# Designing a minibinder for 5-carboxymethyl-2-hydroxymuconate isomerase

The target is 5-carboxymethyl-2-hydroxymuconate isomerase from a Gammaproteobacteria bacterium.

Target sequence: MTLLSSNRHEGVLALTAAADAEQIVDALSALPAGILPLREACTQGGFVDESARQISVIDVKRSRDHVAARIGVFFAEVVGGCNCHDDPASSPVYARFDLKFARHSTEVEIHLLPD

Starting binder: NREVERGIRGFERIIRRLRGDPAYRRVLARPNNQLRTEHIRMIARYARRLIAAIGRGRGRPRGERELARTFRRFQFAVRDFLIILRRQVAAQ

Predicted complex (target, then binder):
Amino acid sequence: MTLLSSNRHEGVLALTAAADAEQIVDALSALPAGILPLREACTQGGFVDESARQISVIDVKRSRDHVAARIGVFFAEVVGGCNCHDDPASSPVYARFDLKFARHSTEVEIHLLPD
Amino acid sequence: NREVERGIRGFERIIRRLRGDPAYRRVLARPNNQLRTEHIRMIARYARRLIAAIGRGRGRPRGERELARTFRRFQFAVRDFLIILRRQVAAQ
Repeated sequence: MTLLSSNRHEGVLALTAAADAEQIVDALSALPAGILPLREACTQGGFVDESARQISVIDVKRSRDHVAARIGVFFAEVVGGCNCHDDPASSPVYARFDLKFARHSTEVEIHLLPD
Repeated sequence: NREVERGIRGFERIIRRLRGDPAYRRVLARPNNQLRTEHIRMIARYARRLIAAIGRGRGRPRGERELARTFRRFQFAVRDFLIILRRQVAAQ
């Protein structure tokens, strides 16, 4: 389990204030590279490339105190390219995460779903 | 890999059927609906790379495990696309 904190990036506050799936997508998409724990989904020991990252909200469930959301993230894992004989290889990654947060909180629980 | 190829053809059939349904076609055609349009484009890009990866990993256990994991992720991407799309059609 990983925590997204507004101390790391203020965009977490836009996420916890989001009222619907579209606002959740917008808030997540505005987060800079490195904030989402995408490396956890890499399987080849490569680097995360978020330059063409795309985020979807699969489901949102609201209770009185909390929001739970399931999201899908497309990004790329880049391996190789550190010597003159190998070209970098970019592999597509689709990863699913569950988010949980209280409305207007400074923190969001996020964890990678298994394959 | 025959299972991977069948999965990709299954996705292509799903898209053809959706484009023939006026309710889904209207939703898919919206230029501002990036959630649905961009998701389908990313799945298609993923499928092309999956096909390319089949030959590179053939016959090697690690390559075959990675191909299988990649295919499961493709299947989840397709399933999630349909969930999102059905929700948006229902909200029209």

All structures and binding effects described here are computed, not measured.

## The binder's helices and the target's strands

How does predicted affinity change with the binder edits p.Gly10Ala + p.Ala29Ser?

It holds about steady. These positions, in helices 1 and 2, make no lasting target contact before or after. The starting design remains the running best.

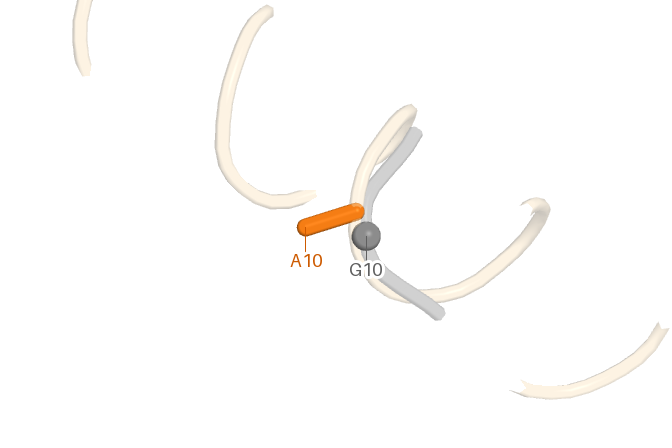
Close-up of p.Gly10Ala, with no target residue near enough to draw; close-ups show old side chains gray, new ones orange and target residues blue. The close-ups each come from a single predicted structure, whose polar contacts are dashed; the discussion ignores those that don't recur across predictions.

Is the p.Met42Ala + p.Arg73Gln variant a weaker or stronger partner for the target?

Apparently neither, in the model, so it is set aside. In binder helix 3, Ala42 still touches target Gln54 and Phe74. In helix 4, Gln73 trades arginine's salt bridge to target Asp115 and hydrogen bond to the Ala41 backbone for hydrogen bonds to Asp115 and the Tyr94 backbone, which may compensate.

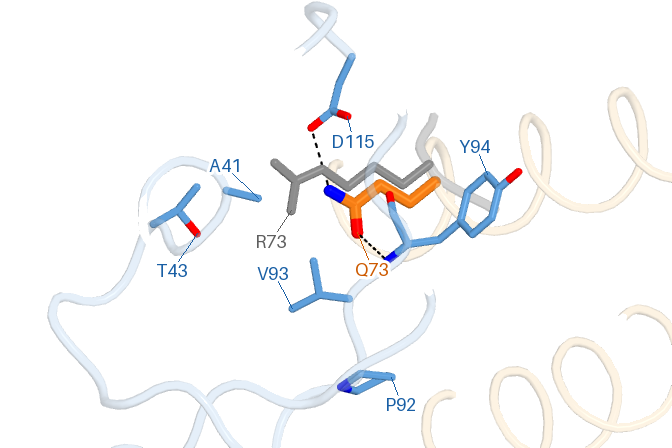
p.Arg73Gln near target Ala41, Tyr94 and Asp115.

Is predicted binding lower or higher after p.Leu35Gln + p.Met42Ser?

Much lower, with no reliable docking, and the pair is dropped. Binder Leu35 only grazes target Val25, Ile55 and Ser56, while Met42 rests on Gln54 and Phe74. Both edits make helix 3 more polar, but their effects cannot be separated.

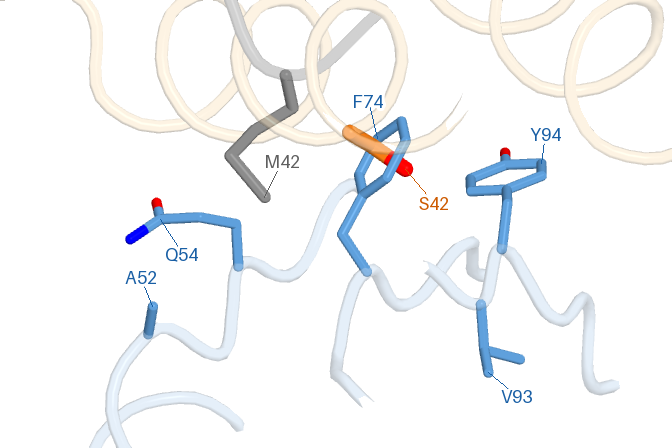
p.Met42Ser overlaid on the earlier pose, near target Gln54 and Phe74.

Would you keep or drop p.Glu38Arg + p.Phe76Leu?

Either would do, since predicted binding hardly shifts; the running best stays. Binder residue 38 touches the uncharged target Gln54 with either charge. Leu76 meets target Tyr94, Arg96 and Asp115 as phenylalanine does, suggesting that a ring is optional.

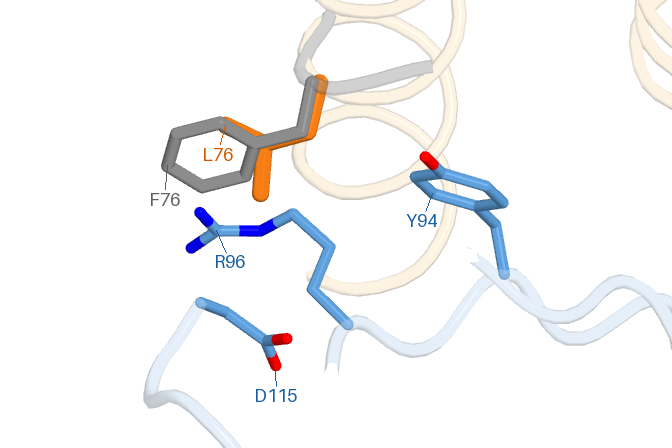
p.Phe76Leu beside target Tyr94, Arg96 and Asp115.

## Around target Tyr94 and Ile58

Does p.Tyr46Phe + p.Asp80Thr tend to improve or spoil binding?

It spoils predicted binding badly, leaving no dependable pose. Binder Tyr46, which lies against target Phe74 and Pro92 to Tyr94, loses only its hydroxyl. Binder Asp80 touches target Ile58 and hydrogen-bonds to Tyr94, so replacing its carboxylate with a neutral, branched side chain is the likelier, though unproven, cause.

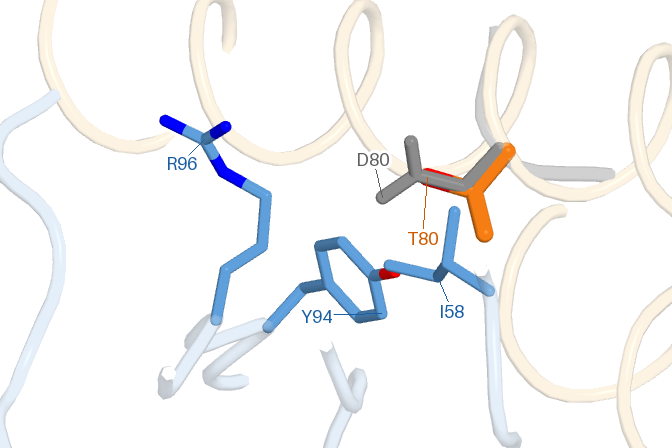
p.Asp80Thr overlaid on the earlier pose, near target Ile58, Tyr94 and Arg96.

Describe the change in predicted affinity from p.Glu66Lys + p.Arg87Lys.

It falls, and the starting design stays. Binder residue 66 moves its hydrogen bond from target Thr43 to Gln44. Lys87 retains the bond to the target's Ile58 backbone and adds a salt bridge with Asp59. These contacts do not explain the decline.

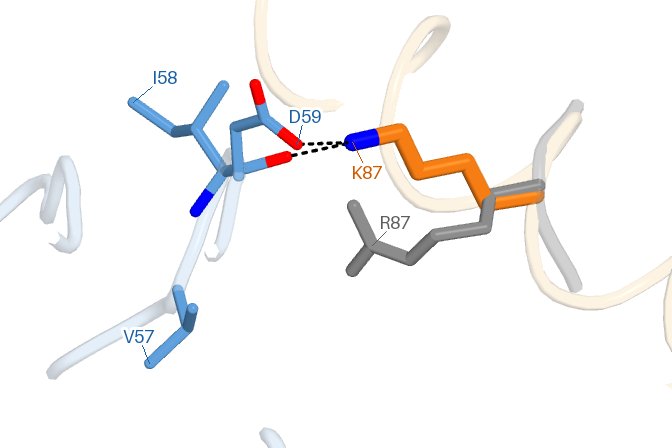
p.Arg87Lys beside target Val57, Ile58 and Asp59.

Does p.Tyr46Trp + p.Arg79Trp make a weaker or stronger partner?

Far weaker, the prediction suggests, with no settled placement. Replacing binder Arg79 removes a positive charge near target Arg96, which might seem helpful. But tryptophan is bulky and could crowd either that site or the target's Phe74 and Pro92 beside binder position 46. Neither edit is kept.

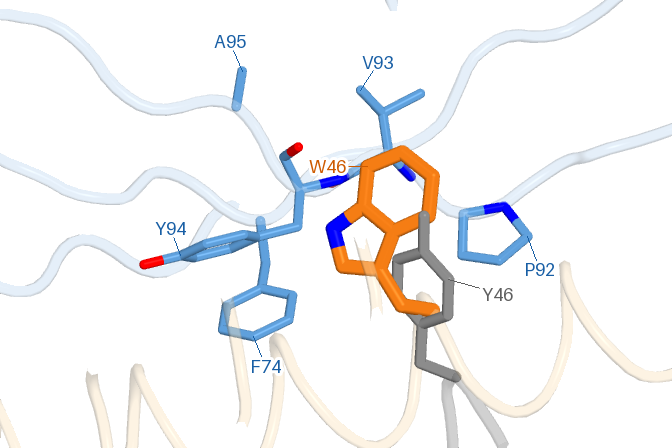
p.Tyr46Trp overlaid on the earlier pose, near target Phe74, Pro92 and Tyr94.

After p.His39Leu + p.Asp80Lys, is modelled binding lower or higher?

Far lower, and the binder docks differently, with neither new residue in steady contact. Leucine cannot reproduce binder His39's hydrogen bond to target Ser56. Lysine removes the acceptor for target Tyr94 and would put positive charge near Arg96. Either loss could matter, and both edits are dropped.

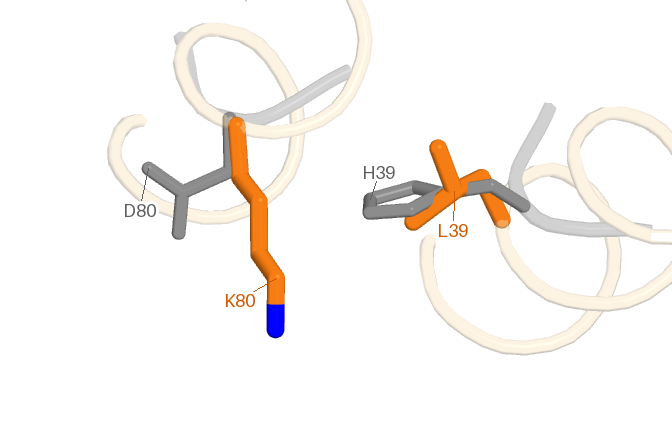
p.His39Leu + p.Asp80Lys, with the old binder overlaid on the new pose and no target residue near enough to draw.

## Helices 3 and 4 beside target Phe74

Should p.Met42Phe + p.Ile84Leu be kept or dropped?

Drop it; predicted binding suffers. Binder Phe42 still meets target Phe74 but touches Ala52 in place of Gln54. Leu84 keeps target Ile58 and loses Val57. The rigid ring may fit poorly, although the altered shape at 84 could contribute.

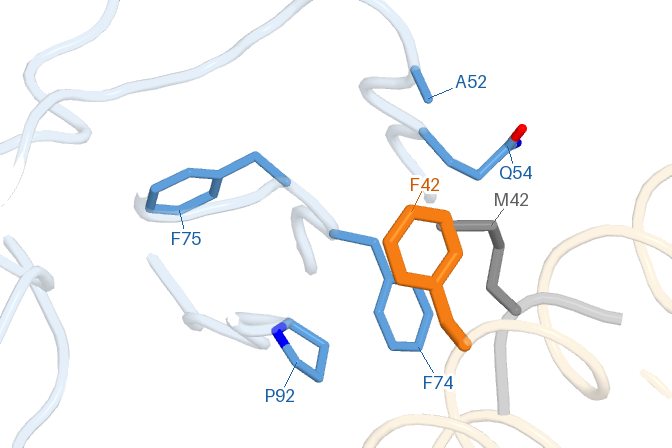
p.Met42Phe near target Ala52, Gln54 and Phe74.

Does p.Met42Ser + p.Tyr46Met tend to help or harm binding?

It helps in the prediction, and this variant becomes the running best. Binder Ser42 keeps target Phe74 but leaves Gln54; Met46 keeps Phe74, Pro92 and Tyr94 but leaves Val93. Meanwhile, binder His39 reaches target Tyr94, and binder Arg87 forms a salt bridge with target Asp59.

Both added contacts also arise in earlier neutral variants, so they cannot alone explain the gain. A small residue beside a flexible methionine may fit this hydrophobic surface better. Serine at 42 evidently can work, so its earlier failure probably involves the accompanying Gln35.

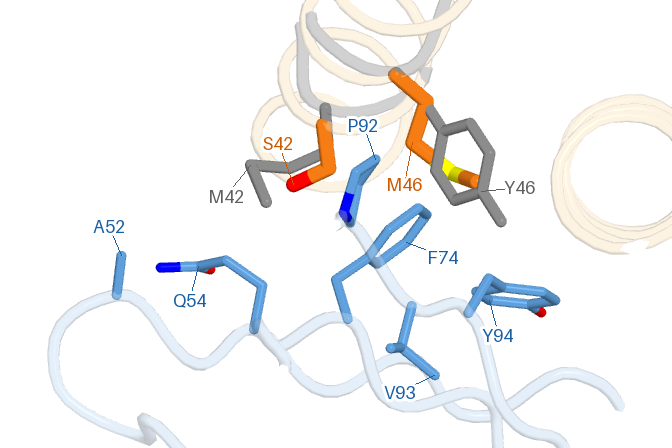
p.Met42Ser + p.Tyr46Met near target Phe74, Pro92 and Tyr94.

What happens to predicted affinity with p.Asp80Ala + p.Ile83Val?

It falls steeply, and no convincing complex emerges. Both binder side chains shrink where they meet target Ile58, and alanine cannot hydrogen-bond to target Tyr94. Suspicion again falls on losing Asp80, and the running best is unchanged.

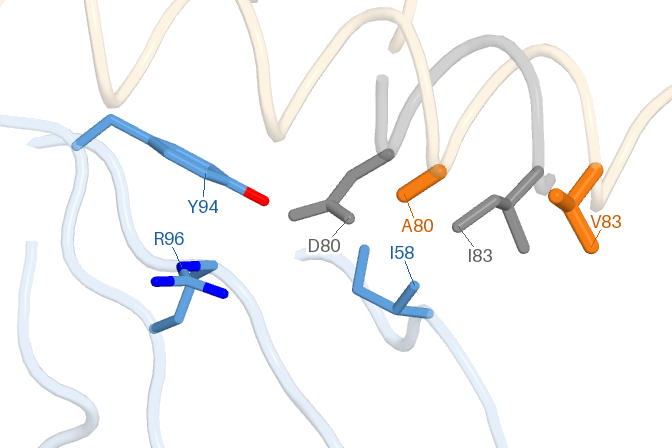
p.Asp80Ala + p.Ile83Val overlaid on the earlier pose, near target Ile58 and Tyr94.

## The target strand from Gln54 to Ile58

Is p.Leu35Asn + p.His39Gln a weaker or stronger partner?

Stronger, according to the model, making it the new running best. Binder residue 35 gives up packing against target Val25 and gains a backbone hydrogen bond with Gln54, to which binder Ser42 now also bonds. Gln39 makes only glancing contacts, losing histidine's bond to target Ser56, and the binder's salt bridge to Asp59 disappears. The polar pairing around Gln54 may outweigh these losses, but neither edit can claim the credit alone.

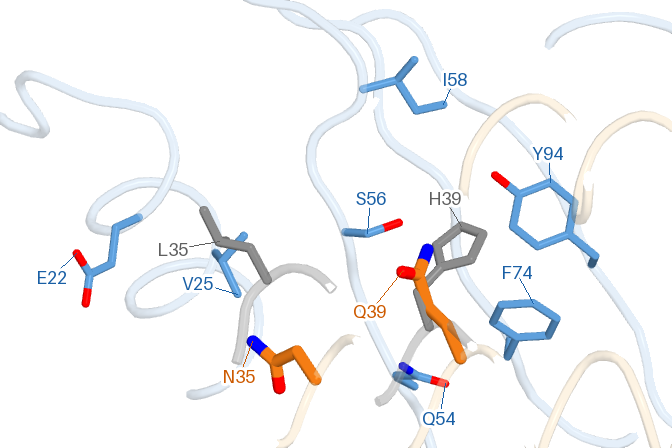
p.Leu35Asn + p.His39Gln near target Val25, Gln54, Ser56 and Phe74.

Is computed binding lower or higher with p.Phe76Leu + p.Asp80Gly?

Lower, so the pair is dropped. The binder shifts pose, leaving Leu76 and Gly80 just brushing target Ala52 and Pro92, respectively. Since Leu76 is tolerated in an earlier variant, glycine is the likelier cause: it cannot accept target Tyr94's hydrogen bond through a side chain, and it tends to loosen helices.

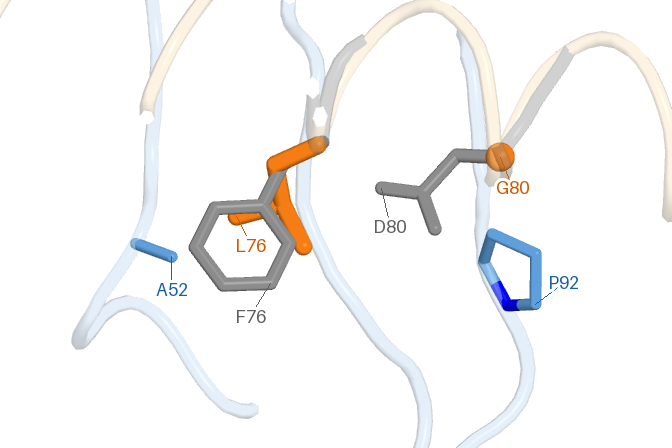
p.Phe76Leu + p.Asp80Gly, with the old binder overlaid on the new pose, near target Ala52 and Pro92.

Would you keep p.Ala77Tyr + p.Ile84Leu?

It makes little difference to predicted binding, so the running best stands. Binder Tyr77 retains alanine's contacts with target Phe74 and Tyr94 and hydrogen-bonds to Gln54, while binder Asn35 loses its bond there. Leu84 again gives up target Val57. Its tolerance here points toward Phe42 as the cause of the earlier decline.

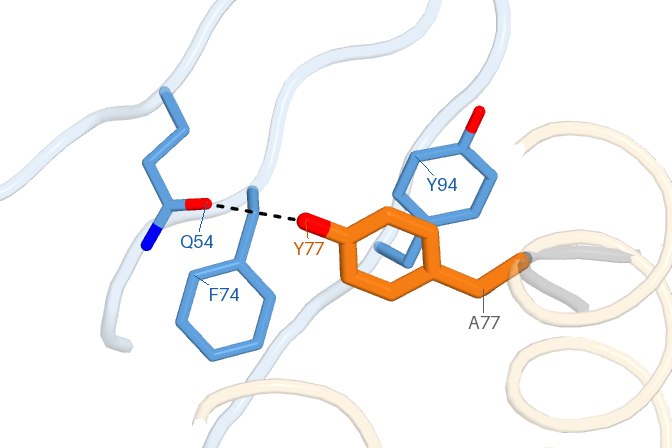
p.Ala77Tyr beside target Gln54, Phe74 and Tyr94.

Does p.Gln39His + p.Ser42Ala tend to improve or spoil binding?

It seems to do neither in the model, and is not adopted. Binder His39 recovers its bond to target Ser56, while Ala42 touches Gln54 without serine's hydrogen bond. Binder Asn35 switches its bond to the target's Val57 backbone, and binder Arg87 loses its bond to Ile58. Different polar arrangements appear to serve similarly well.

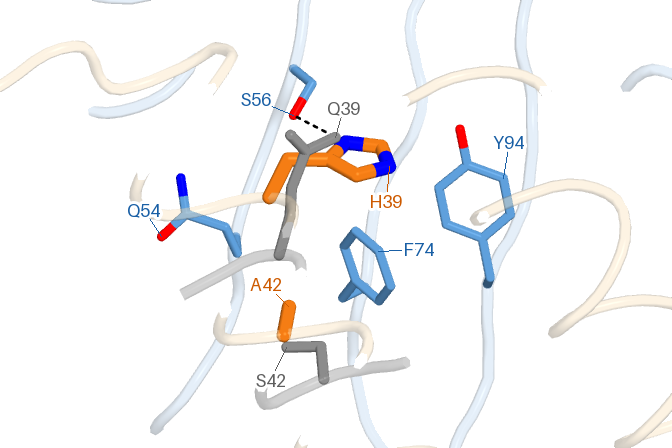
p.Gln39His + p.Ser42Ala near target Gln54, Ser56, Phe74 and Tyr94.

## Helix 4 and its neighbors on the target

Describe the effect of p.Glu38Gln + p.Asp80Phe on predicted affinity.

It drops sharply, with no trustworthy pose, and the variant is discarded. Binder Glu38 only skims target Gln54, and arginine is tolerated in its place. The probable cause is binder Phe80, which puts a large ring between target Ile58 and Tyr94 with no hydrogen-bond acceptor.

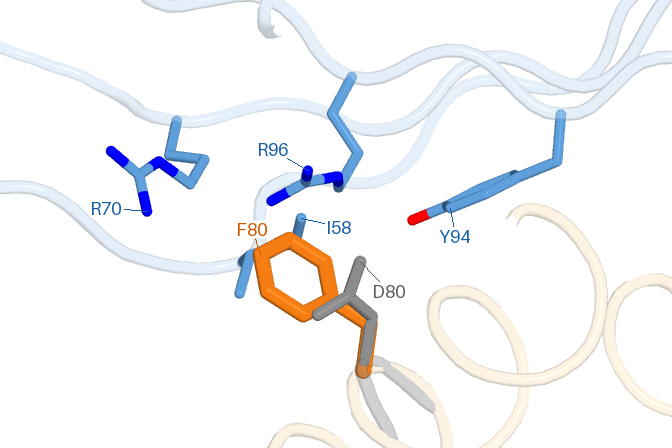
p.Asp80Phe overlaid on the earlier pose, near target Ile58, Tyr94 and Arg96.

Is the p.Glu38Arg + p.Glu66Arg variant weaker or stronger?

Apparently neither, as modelled, so nothing is carried forward. Binder residue 38 still grazes target Gln54. Arg66 stays against target Gln44 but loses the bond to Thr43. Positive charge at 66 thus seems acceptable and is unlikely by itself to explain the earlier decline with two lysines.

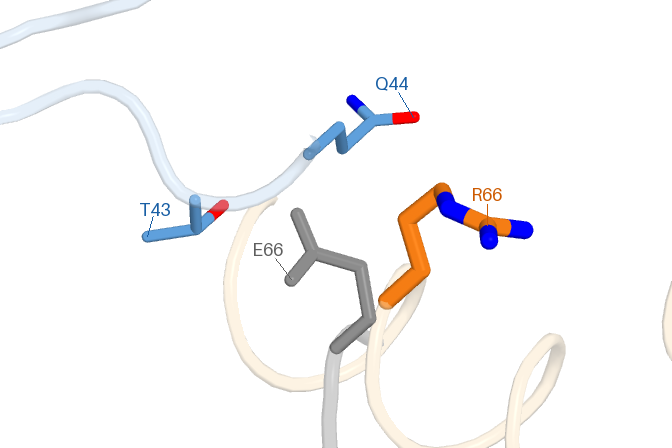
p.Glu66Arg beside target Thr43 and Gln44.

Is predicted binding lower or higher after p.Asn35Val + p.Phe76His?

Essentially the same, and the running best stays. Binder Val35 loses the backbone bond with target Gln54, but binder Gln39 supplies one. His76 keeps target Tyr94 and Arg96, adding a hydrogen bond to the latter, while binder Arg72 takes over contact with Asp115. Neighbors seem to cover for the lost contacts.

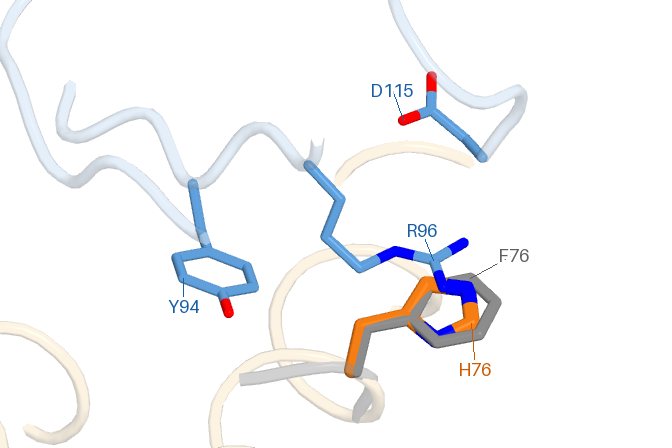
p.Phe76His beside target Tyr94, Arg96 and Asp115.

## What the target wants from a binder

The best design overall carries p.Leu35Asn + p.His39Gln + p.Met42Ser + p.Tyr46Met. It is predicted to bind far better than the start, with a confidently modelled interface.

Final binder: NREVERGIRGFERIIRRLRGDPAYRRVLARPNNQNRTEQIRSIARMARRLIAAIGRGRGRPRGERELARTFRRFQFAVRDFLIILRRQVAAQ

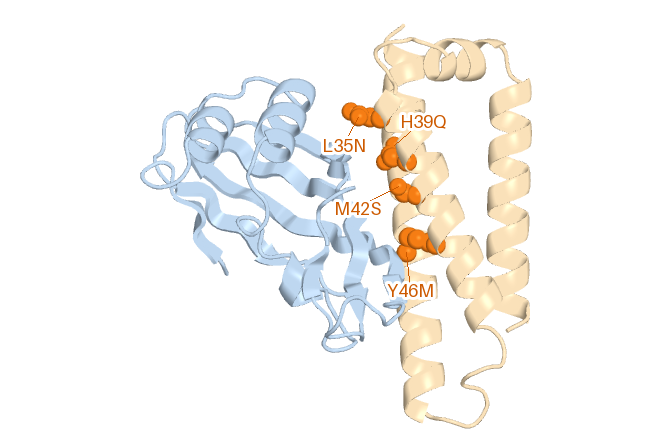
The final complex, with the target pale blue, the binder pale orange and side chains that differ from the start as orange spheres.

The predictions favor, above all, keeping binder Asp80 hydrogen-bonded to target Tyr94. Every variant replacing it fares worse, although each includes a second edit. Beside it, the favored design keeps hydrophobic Ile83 and Ile84 on target Ile58, with Arg87 bonded to that residue's backbone and Arg69 and Arg73 paired with target Asp115.

On binder helix 3, the predictions favor a small residue at 42, serine or alanine, and flexible methionine at 46 against target Phe74, Pro92 and Tyr94. Asn35 with Gln39 suits the surface around target Gln54, though other combinations do about as well. Binder positions 38, 66, 73, 76 and 77 tolerate some change.

The predictions argue against replacing binder Asp80 and, less certainly because the edits come in pairs, against phenylalanine at 42, tryptophans at 46 and 79, glutamine at 35 alongside Ser42, and lysines at both 66 and 87.